The target was a glyoxalase-like domain-containing protein.

Target sequence: MTADSETRYPDIEIYLAKAPVASLDKWLGTAIGAEPLAPAGKGKWRTRGRLAGGEIPVLLVERAADGFASLWFDSAETPWPDDAACARAAAMQLGSEVRCSLGGWQPGDEPDRFLRVLPDGREEEIHWPDSGH

Starting minibinder sequence: SAKDFVKIAKRFLVRPFSKYYANIKSVIRIFIEEFEEGKISYKDFTKEELEVLLEFANKVLREIENDDVTARRLDKDDAERMRSIVEEMLAKQ

Folding the sequences together gives this model.
């Protein structure tokens, strides 16, 4: 399945090389009308956005994978149709590297392929397995 | 093919779920869909392969129980449905 503008993901997940809470509060506030991130346990933060399509719950987990934080939007009602669109916005807005999966698994897929997005707009597919393997 | 499910299940038996939640969700949902559409059945797997799929479904359910991030990202009902299907297939071996 292509992740372009014709297919909308039911949720969005991206991985952030840097995730300063103040920068995220500003970006998410502008992008999805989100309240400031609130602590939700060790290394975890939550908020919710509100757009015309409804509420957008958000979970941030610090150091979720190889030092990257995960940012998960539990709604289809985000401004982005897919992970890659969100990753592009985040990389530009936060000024740091963002990674995302290339979509859900289909039979025959290799799960270690990710999109890397740089703040200058460069994108490349990378092989990103767990580093402890 | 049916073997692709076994291959991916073996992989996640030995790897953490982190950063693969979208993949794991898809594996489970596609398995259920293919079973419900009649595209796969007990005839497509050996007993040993079904045991791998069962172990995978059980691992998903254990991770949902023990980790609140996994519980939010993966659907417990889907994982239970997959387990039920695999148990049904095993009963027919």
């Amino acid at each position: 399945m292509t992740a372009d503008s014709e297919t909308r993901y039911p949720d969005i997940e991206i991985y952030l090389a840097k995730a300063p809470v103040a920068s995220l509060d500003k970006w998410l506030g502008t992008a999805i009308g989100a309240e400031p991130l609130a602590p939700a346990g060790k290394g975890k933060w939550r908020t919710r956005g509100r757009l015309a399509g409804g509420e957008i719950p958000v979970l941030l987990v610090e150091r979720a994978a190889d030092g990257f934080a995960s940012l998960w939007f539990d709604s289809a009602e985000t401004p982005w149709p897919d992970d890659a669109a969100c990753a592009r916005a985040a990389a530009m807005q936060l000024g740091s590297e963002v990674r995302c999966s290339l979509g859900g698994w289909q039979p025959g897929d290799e799960p270690d392929r990710f999109l890397r997005v740089l703040p200058d707009g460069r994108e490349e597919e990378i092989h990103w397995p767990d580093s402890g393997h | 093919s049916a073997k692709d499910f076994v291959k991916i299940a073996k992989r996640f038996l030995v790897r953490p779920f982190s950063k693969y939640y979208a993949n794991i969700k898809s594996v489970i949902r596609i398995f259920i869909e293919e079973f419900e559409e009649g595209k796969i059945s007990y005839k497509d797997f050996t007993k040993e392969e079904l045991e791998v799929l069962l172990e995978f479904a059980n691992k998903v359910l254990r991770e949902i129980e023990n980790d609140d991030v996994t519980a939010r990202r993966l659907d417990k009902d889907d994982a239970e449905r997959m387990r039920s299907i695999v148990e049904e297939m095993l009963a027919k071996q």

All structures and binding effects described here were predicted by computation, and none was measured.

The first variant combined the binder replacements I8→W, Y20→K and V27→S, and its predicted affinity decreased relative to the starting design. In the binder's loop, Y20 had rested against target P111, F114 and D130 and hydrogen-bonded to D112. K20 formed salt bridges with both aspartates but left F114. In helices 1 and 2, W8 and S27 met target P107, whereas their predecessors had touched W105. Lost packing may have outweighed the new charge pairs, and the starting design remained the incumbent, the best design so far.

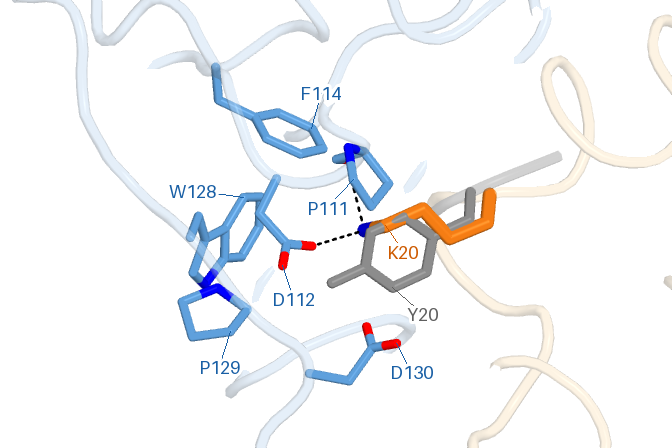
Binder Y20→K beside target P111, D112, F114 and D130, with the old side chain in gray, the new one in orange and target residues in blue. Dashes in these pictures mark polar contacts in a single prediction; the text goes by what most predictions agree on, which may be fewer bonds.

With D4→M alone, in helix 1, predicted affinity decreased sharply. The aspartate had lain against target W105 and P107. The variant could not be placed reliably on the target, so there were no new contacts from which to explain the loss.

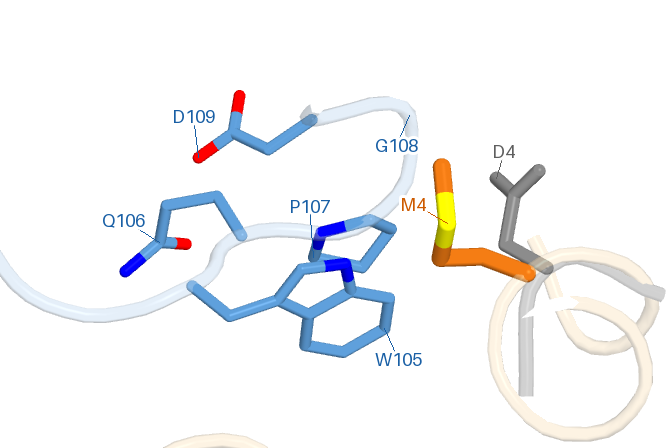
Binder D4→M near target W105, P107 and G108, with the variant superimposed on the earlier design's pose.

The next variant carried I8→E, A22→R and N23→F, and predicted affinity increased. In helix 2, A22 had scarcely reached the target, while R22 formed salt bridges with target D11 and D83, hydrogen-bonded to the D11 backbone and touched Y9 and G103. Binder F23 kept the asparagine's contacts with target W105 and P111 and extended to D109 and E110. In helix 1, E8 retained only target W105. A cation between two carboxylates and a ring against the target loop were both plausible contributors, and all three replacements entered the incumbent.

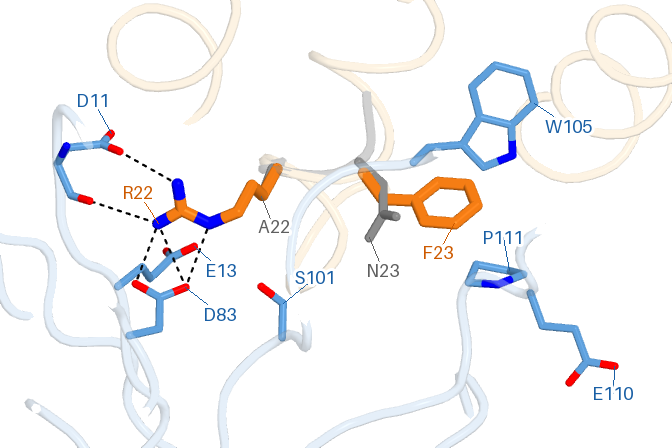
Binder A22→R and N23→F among target D11, D83, W105, E110 and P111.

Predicted affinity decreased when S1→Q, K19→M and Y20→Q were applied to this new incumbent. In the binder loop, M19 preserved the lysine's packing against target Y15, A65, F114 and W128 but lost its hydrogen bonds to the W128 and P129 backbone. Q20 gave up the tyrosine's bonds to target D112 and D130 and made little contact at all. Binder position 1 stayed peripheral, so the loop replacements were the likelier cause.

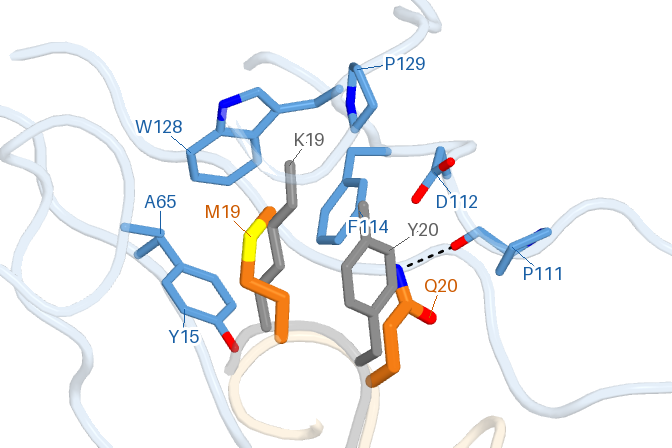
Binder K19→M and Y20→Q with target Y15, D112, F114, W128 and P129.

Pairing E8→I with R22→F produced a large decrease in predicted affinity. Binder F22 still touched target Y9 and G103, but a nonpolar ring could not reproduce the arginine's salt bridges with D11 and D83 or its backbone hydrogen bond. The restored I8 lay against target P111. The result suggested that this acidic site favored a charged partner, although the two replacements were not separated.

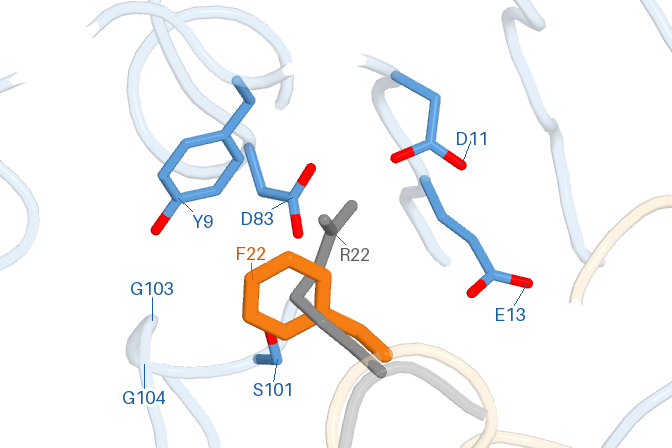
Binder R22→F next to target Y9, D11, D83 and G103.

The single replacement F23→Y increased predicted affinity. The helix 2 ring remained against target W105, D109 and P111, though no longer E110, and gained a hydrogen bond to the D109 backbone. Nearby, binder D4, F5 and E8 left target W105 while binder R22 came into contact with it. Tyrosine probably suited this loop because its hydroxyl could engage exposed backbone while its ring kept most of the packing. Y23 was carried forward.

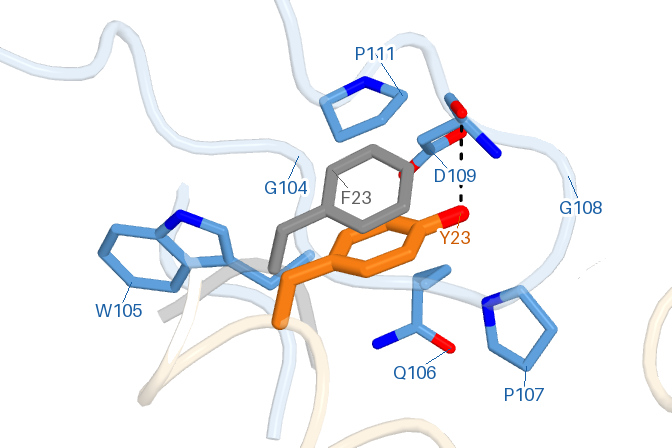
Binder F23→Y alongside target W105, G108, D109 and P111.

A variant with F5→D, Y23→W and R73→M showed a steep decrease in predicted affinity. Binder W23 covered the same target loop without the hydrogen bond to D109. In helix 4, M73 touched target E13 and W72 but lacked the arginine's salt bridge to E13, and in helix 1, D5 lost the phenylalanine's contact with target P107. Because interactions disappeared from all three helices, the decrease could not be assigned to one replacement.

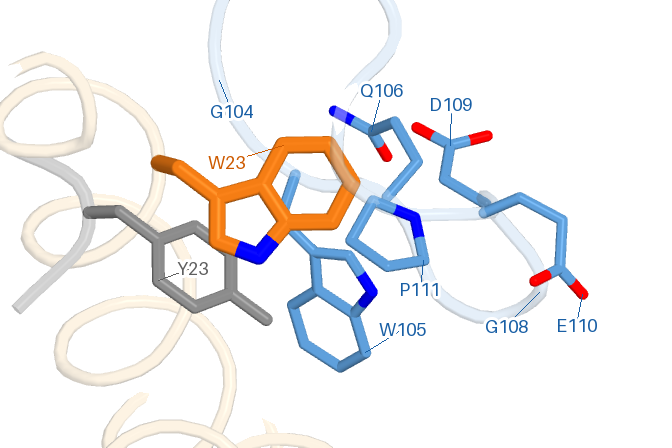
Binder Y23→W alongside target W105, D109, E110 and P111.

Together, R22→K and R73→W also decreased predicted affinity greatly. Binder K22 kept the salt bridge with target D83 but lost those interactions that the arginine had made with D11 and W105. Binder W73 lay against target D11 and E13 with no charge to offer either. Arginine's broad guanidinium group may have spanned partners that a lysine amine could not, although the loss at position 73 could have contributed as well.

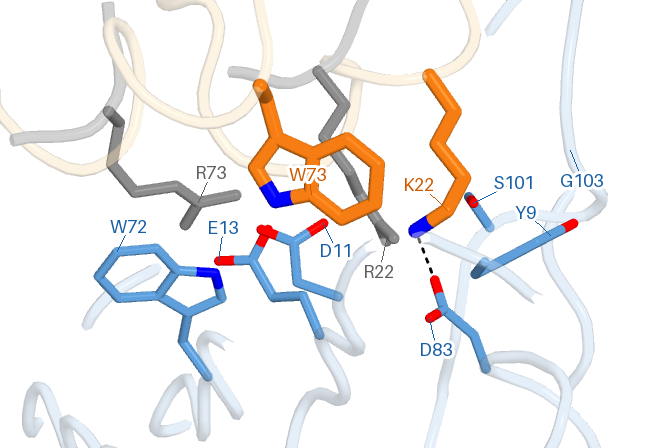
Binder R22→K and R73→W with target D11, E13, W72 and D83.

On its own, R73→A decreased predicted affinity. The arginine had paired with E13 and leaned on W72, both in target strands, whereas alanine only grazed W72. New salt bridges from binder D67 and D68 to target K44 and R46, respectively, apparently did not make up the difference.

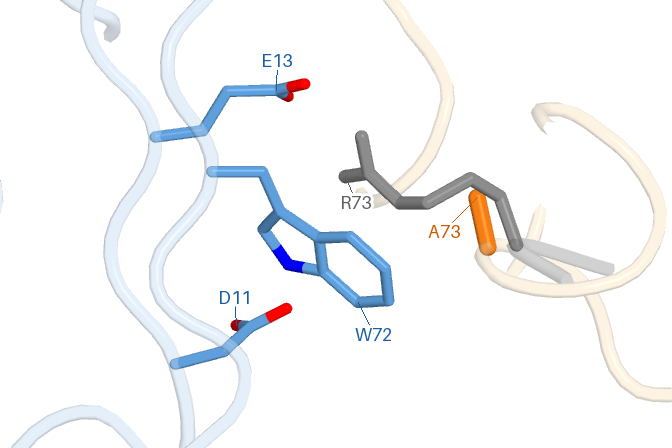
Binder R73→A facing target D11, E13 and W72.

Predicted affinity likewise decreased with R73→L. Leucine maintained packing against target W72, but the salt bridge to E13 was again absent. Taken with the alanine variant, this implied that hydrophobic contact was insufficient here and that a polar partner for the target glutamate mattered.

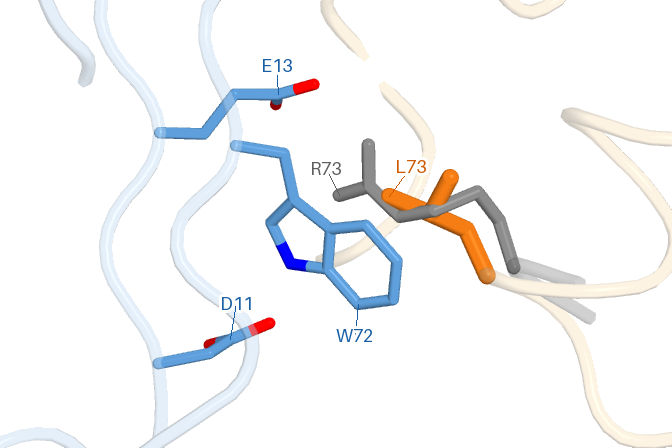
Binder R73→L facing target D11, E13 and W72.

Combining K19→L and Y23→N led to a large decrease in predicted affinity. Binder L19 occupied the lysine's largely aromatic site but could not donate its side-chain hydrogen bond to the target W128 backbone. Binder N23 touched only target W105, losing P111 and the bond to D109. Each replacement thus removed a link to the target backbone, and either or both could have been responsible.

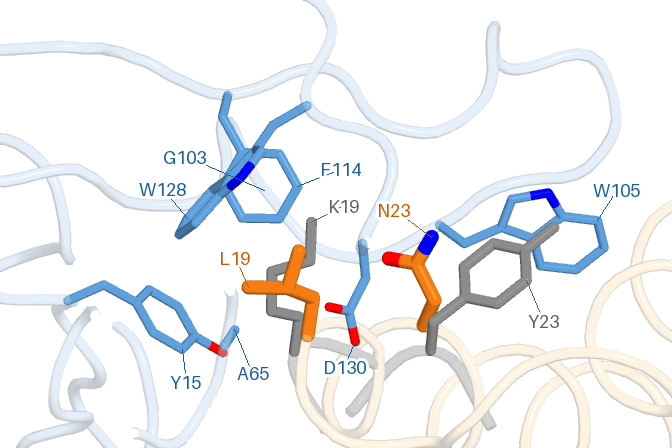
Binder K19→L and Y23→N among target Y15, A65, W105, F114 and W128.

For the variant bearing R11→W and Y23→S, predicted affinity decreased. In helix 1, W11 kept contact with target P111 and added D112, but the small S23 hardly reached the loop that tyrosine had covered. The binder shifted on the target, and its R15 lost a salt bridge with target D112. Removal of the ring at position 23 may have permitted this movement, though the added bulk at position 11 could also have played a part.

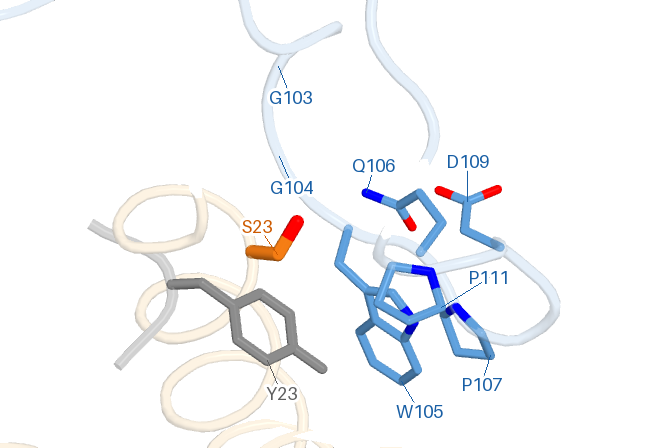
Binder Y23→S near target G103, W105, D109 and P111.

The replacements D4→S, Y23→L and R73→Y left predicted affinity essentially unchanged. Binder S4 still touched target P107, and L23 packed against target W105, Q106 and P111 without bonding to D109. Binder Y73 stayed on target W72 and exchanged the E13 salt bridge for a hydrogen bond. Binder E8 and K19 also gained bonds to target G108 and Y15, respectively. These interactions may have offset the losses, but the incumbent was retained.

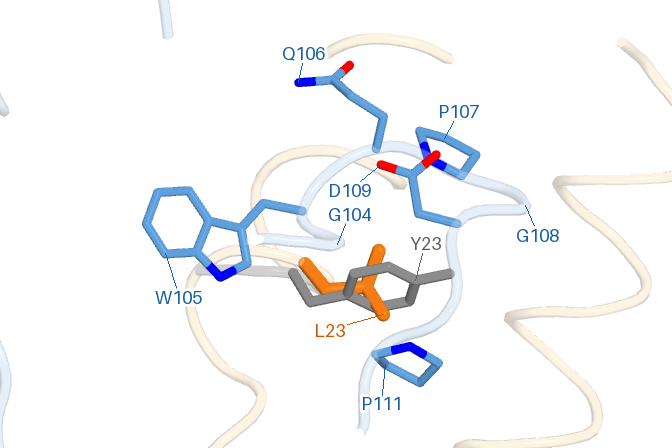
Binder Y23→L near target W105, Q106, D109 and P111.

When K19→M, R72→P and R73→Y were combined, predicted affinity decreased sharply. Binder M19 again lacked the bond to the target W128 backbone, while Y73 again hydrogen-bonded to target E13. Binder P72 touched target W72 and removed a positive charge from beside target R46, but proline has no backbone amide hydrogen and may have strained helix 4. Since Y73 had been tolerated in the preceding variant, the other two replacements were the more probable causes.

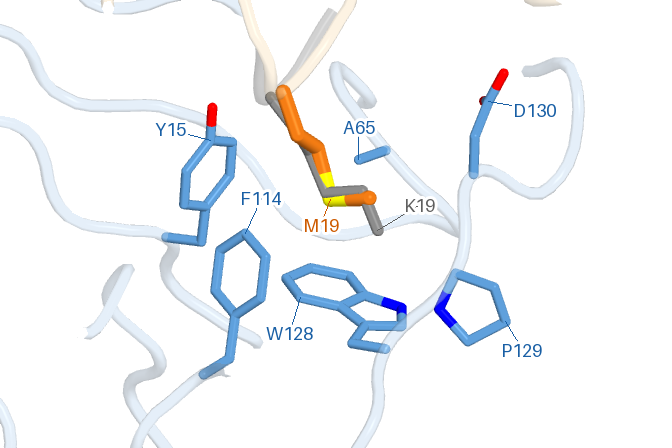
Binder K19→M surrounded by target Y15, A65, F114 and W128.

Introducing Y20→K with S26→V decreased predicted affinity. As before, binder K20 formed salt bridges with target D112 and D130, here in place of the tyrosine's hydrogen bonds to both. In helix 2, V26 remained against target W105 but lacked the hydroxyl with which serine had bonded to its backbone. Neither variant containing K20 had benefited overall from the extra charge pairs, although both included other replacements.

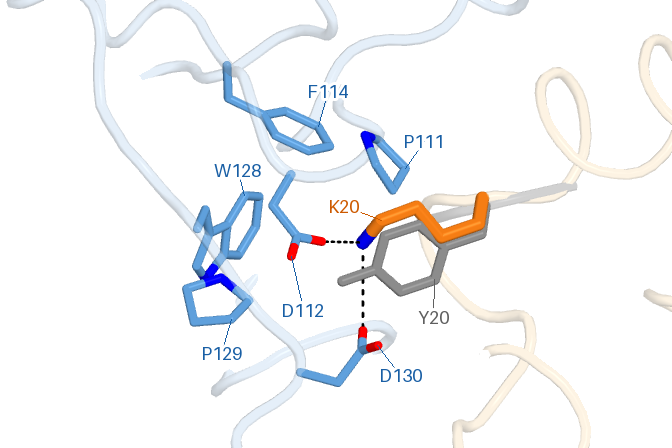
Binder Y20→K beside target P111, D112, F114 and D130.

Predicted affinity held about level after R15→K in the binder loop. The arginine's salt bridge with target D112 disappeared, and the lysine merely brushed target P129. That bridge therefore seemed to contribute little, perhaps because binder Y20 already engaged the same aspartate. The replacement was not adopted.

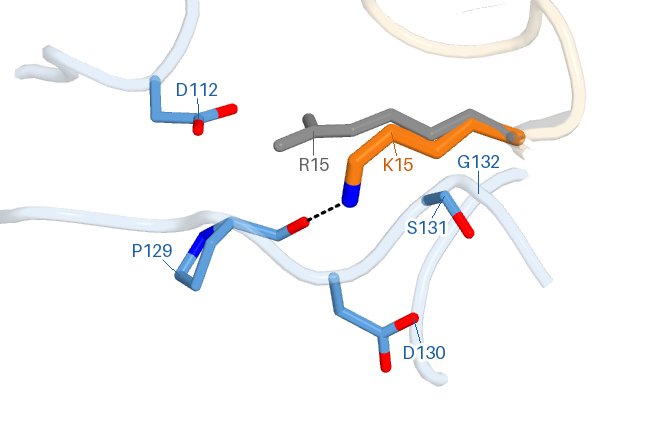
Binder R15→K near target D112, P129 and D130.

The replacement Y20→H made no appreciable difference to predicted affinity. Histidine preserved the packing against target P111 and the hydrogen bond to D112, touched F114, and bonded to the backbone of P111 instead of D130. A ring capable of hydrogen bonding appeared to be the useful feature that the two residues shared. The incumbent kept Y20.

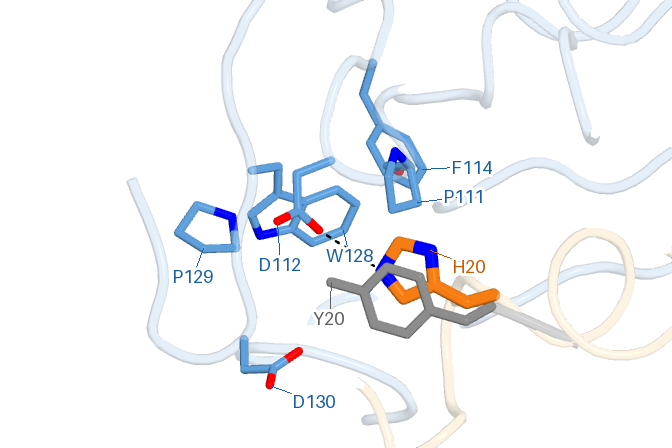
Binder Y20→H beside target P111, D112, F114 and D130.

With S18→T and R72→E, predicted affinity increased. In helix 4, R72 had placed a positive charge close to target R46. E72 formed a salt bridge with that arginine and packed against target W72, though it also sat near the like-charged D74. In the loop, T18 touched target A64 without the serine's backbone hydrogen bond, and binder K19 gained a backbone bond to target Y15. Turning repulsion into attraction was the likeliest explanation, but it was not tested alone. Both replacements joined the incumbent.

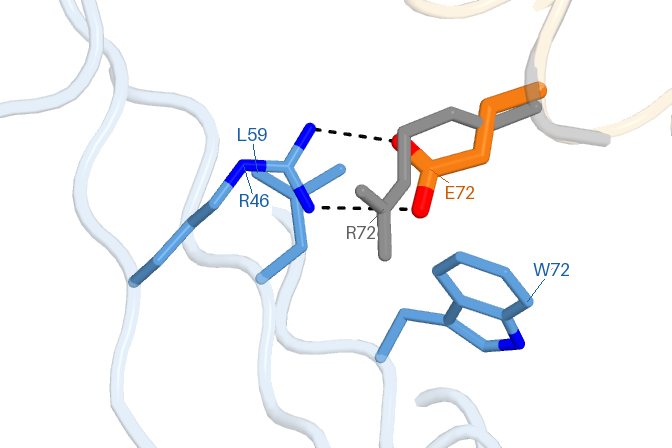
Binder R72→E opposite target R46, L59 and W72.

A variant containing T18→F, K19→V and R22→A gave a large decrease in predicted affinity. Binder F18 spread across target Y15, V61, A64 and S70. However, V19 lost target A65 and the bond to the W128 backbone, and A22 kept only target W105, abandoning D11 and D83. The added nonpolar contact apparently could not compensate for the missing polar interactions.

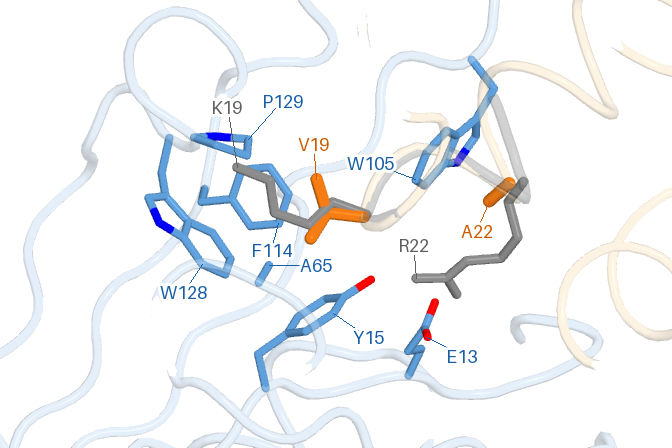
Binder K19→V and R22→A among target Y15, W105, F114 and W128.

The best design overall was therefore the incumbent that carried I8→E, S18→T, A22→R, N23→Y and R72→E relative to the start. Its predicted affinity was far higher than that of the starting design, and its interface was modelled with confidence.

Final minibinder sequence: SAKDFVKEAKRFLVRPFTKYYRYIKSVIRIFIEEFEEGKISYKDFTKEELEVLLEFANKVLREIENDDVTAERLDKDDAERMRSIVEEMLAKQ

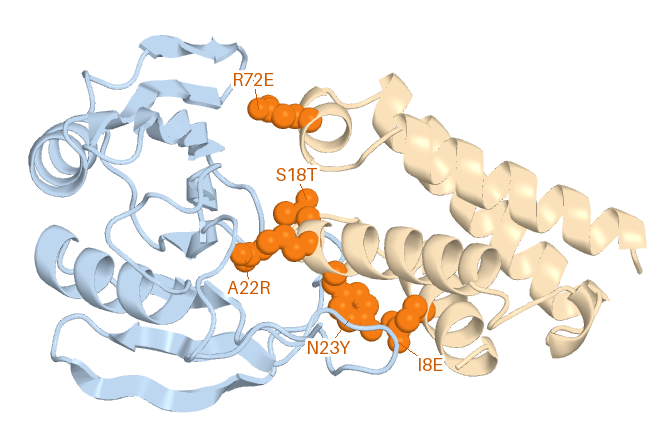
The final complex, with the target in pale blue, the binder in pale orange and side chains that differ from the start as orange spheres.

Overall, the predictions favored a binder whose side chains combined packing with a specific polar interaction. In helix 2, they favored arginine at position 22, reaching both target D11 and D83, and tyrosine at position 23, lying against target W105 and P111 while bonding to the D109 backbone. Tyrosine's advantage over phenylalanine was shown in isolation, whereas the case for R22 rested on combined replacements. Leucine at position 23 was tolerated in one combination.

In the binder loop, the predictions favored lysine at position 19, with its aliphatic stem among target Y15, A65, F114 and W128 and its amine bonded to the backbone. Every variant with a nonpolar residue there had lower predicted affinity, though each also carried other replacements. Position 20 suited a polar ring, tyrosine or histidine, that met target P111 and D112. In helix 4, the favored charges complemented the target strands, with glutamate at position 72 opposite target R46 and arginine at position 73 opposite target E13. A hydrogen-bonding tyrosine was a possible alternative at 73. By contrast, the salt bridge from binder R15 appeared dispensable, and E8 and T18 were carried along without evidence of an individual benefit.

The predictions argued against methionine at binder position 4 and alanine or leucine at 73, each of which was tested alone. Less directly, they disfavored lysine or glutamine at 20, phenylalanine, lysine or alanine at 22, small polar residues or tryptophan at 23, and proline at 72. Extra hydrophobic bulk generally did not raise predicted affinity when it came at the cost of a bond to the target's acidic side chains or exposed loop backbone.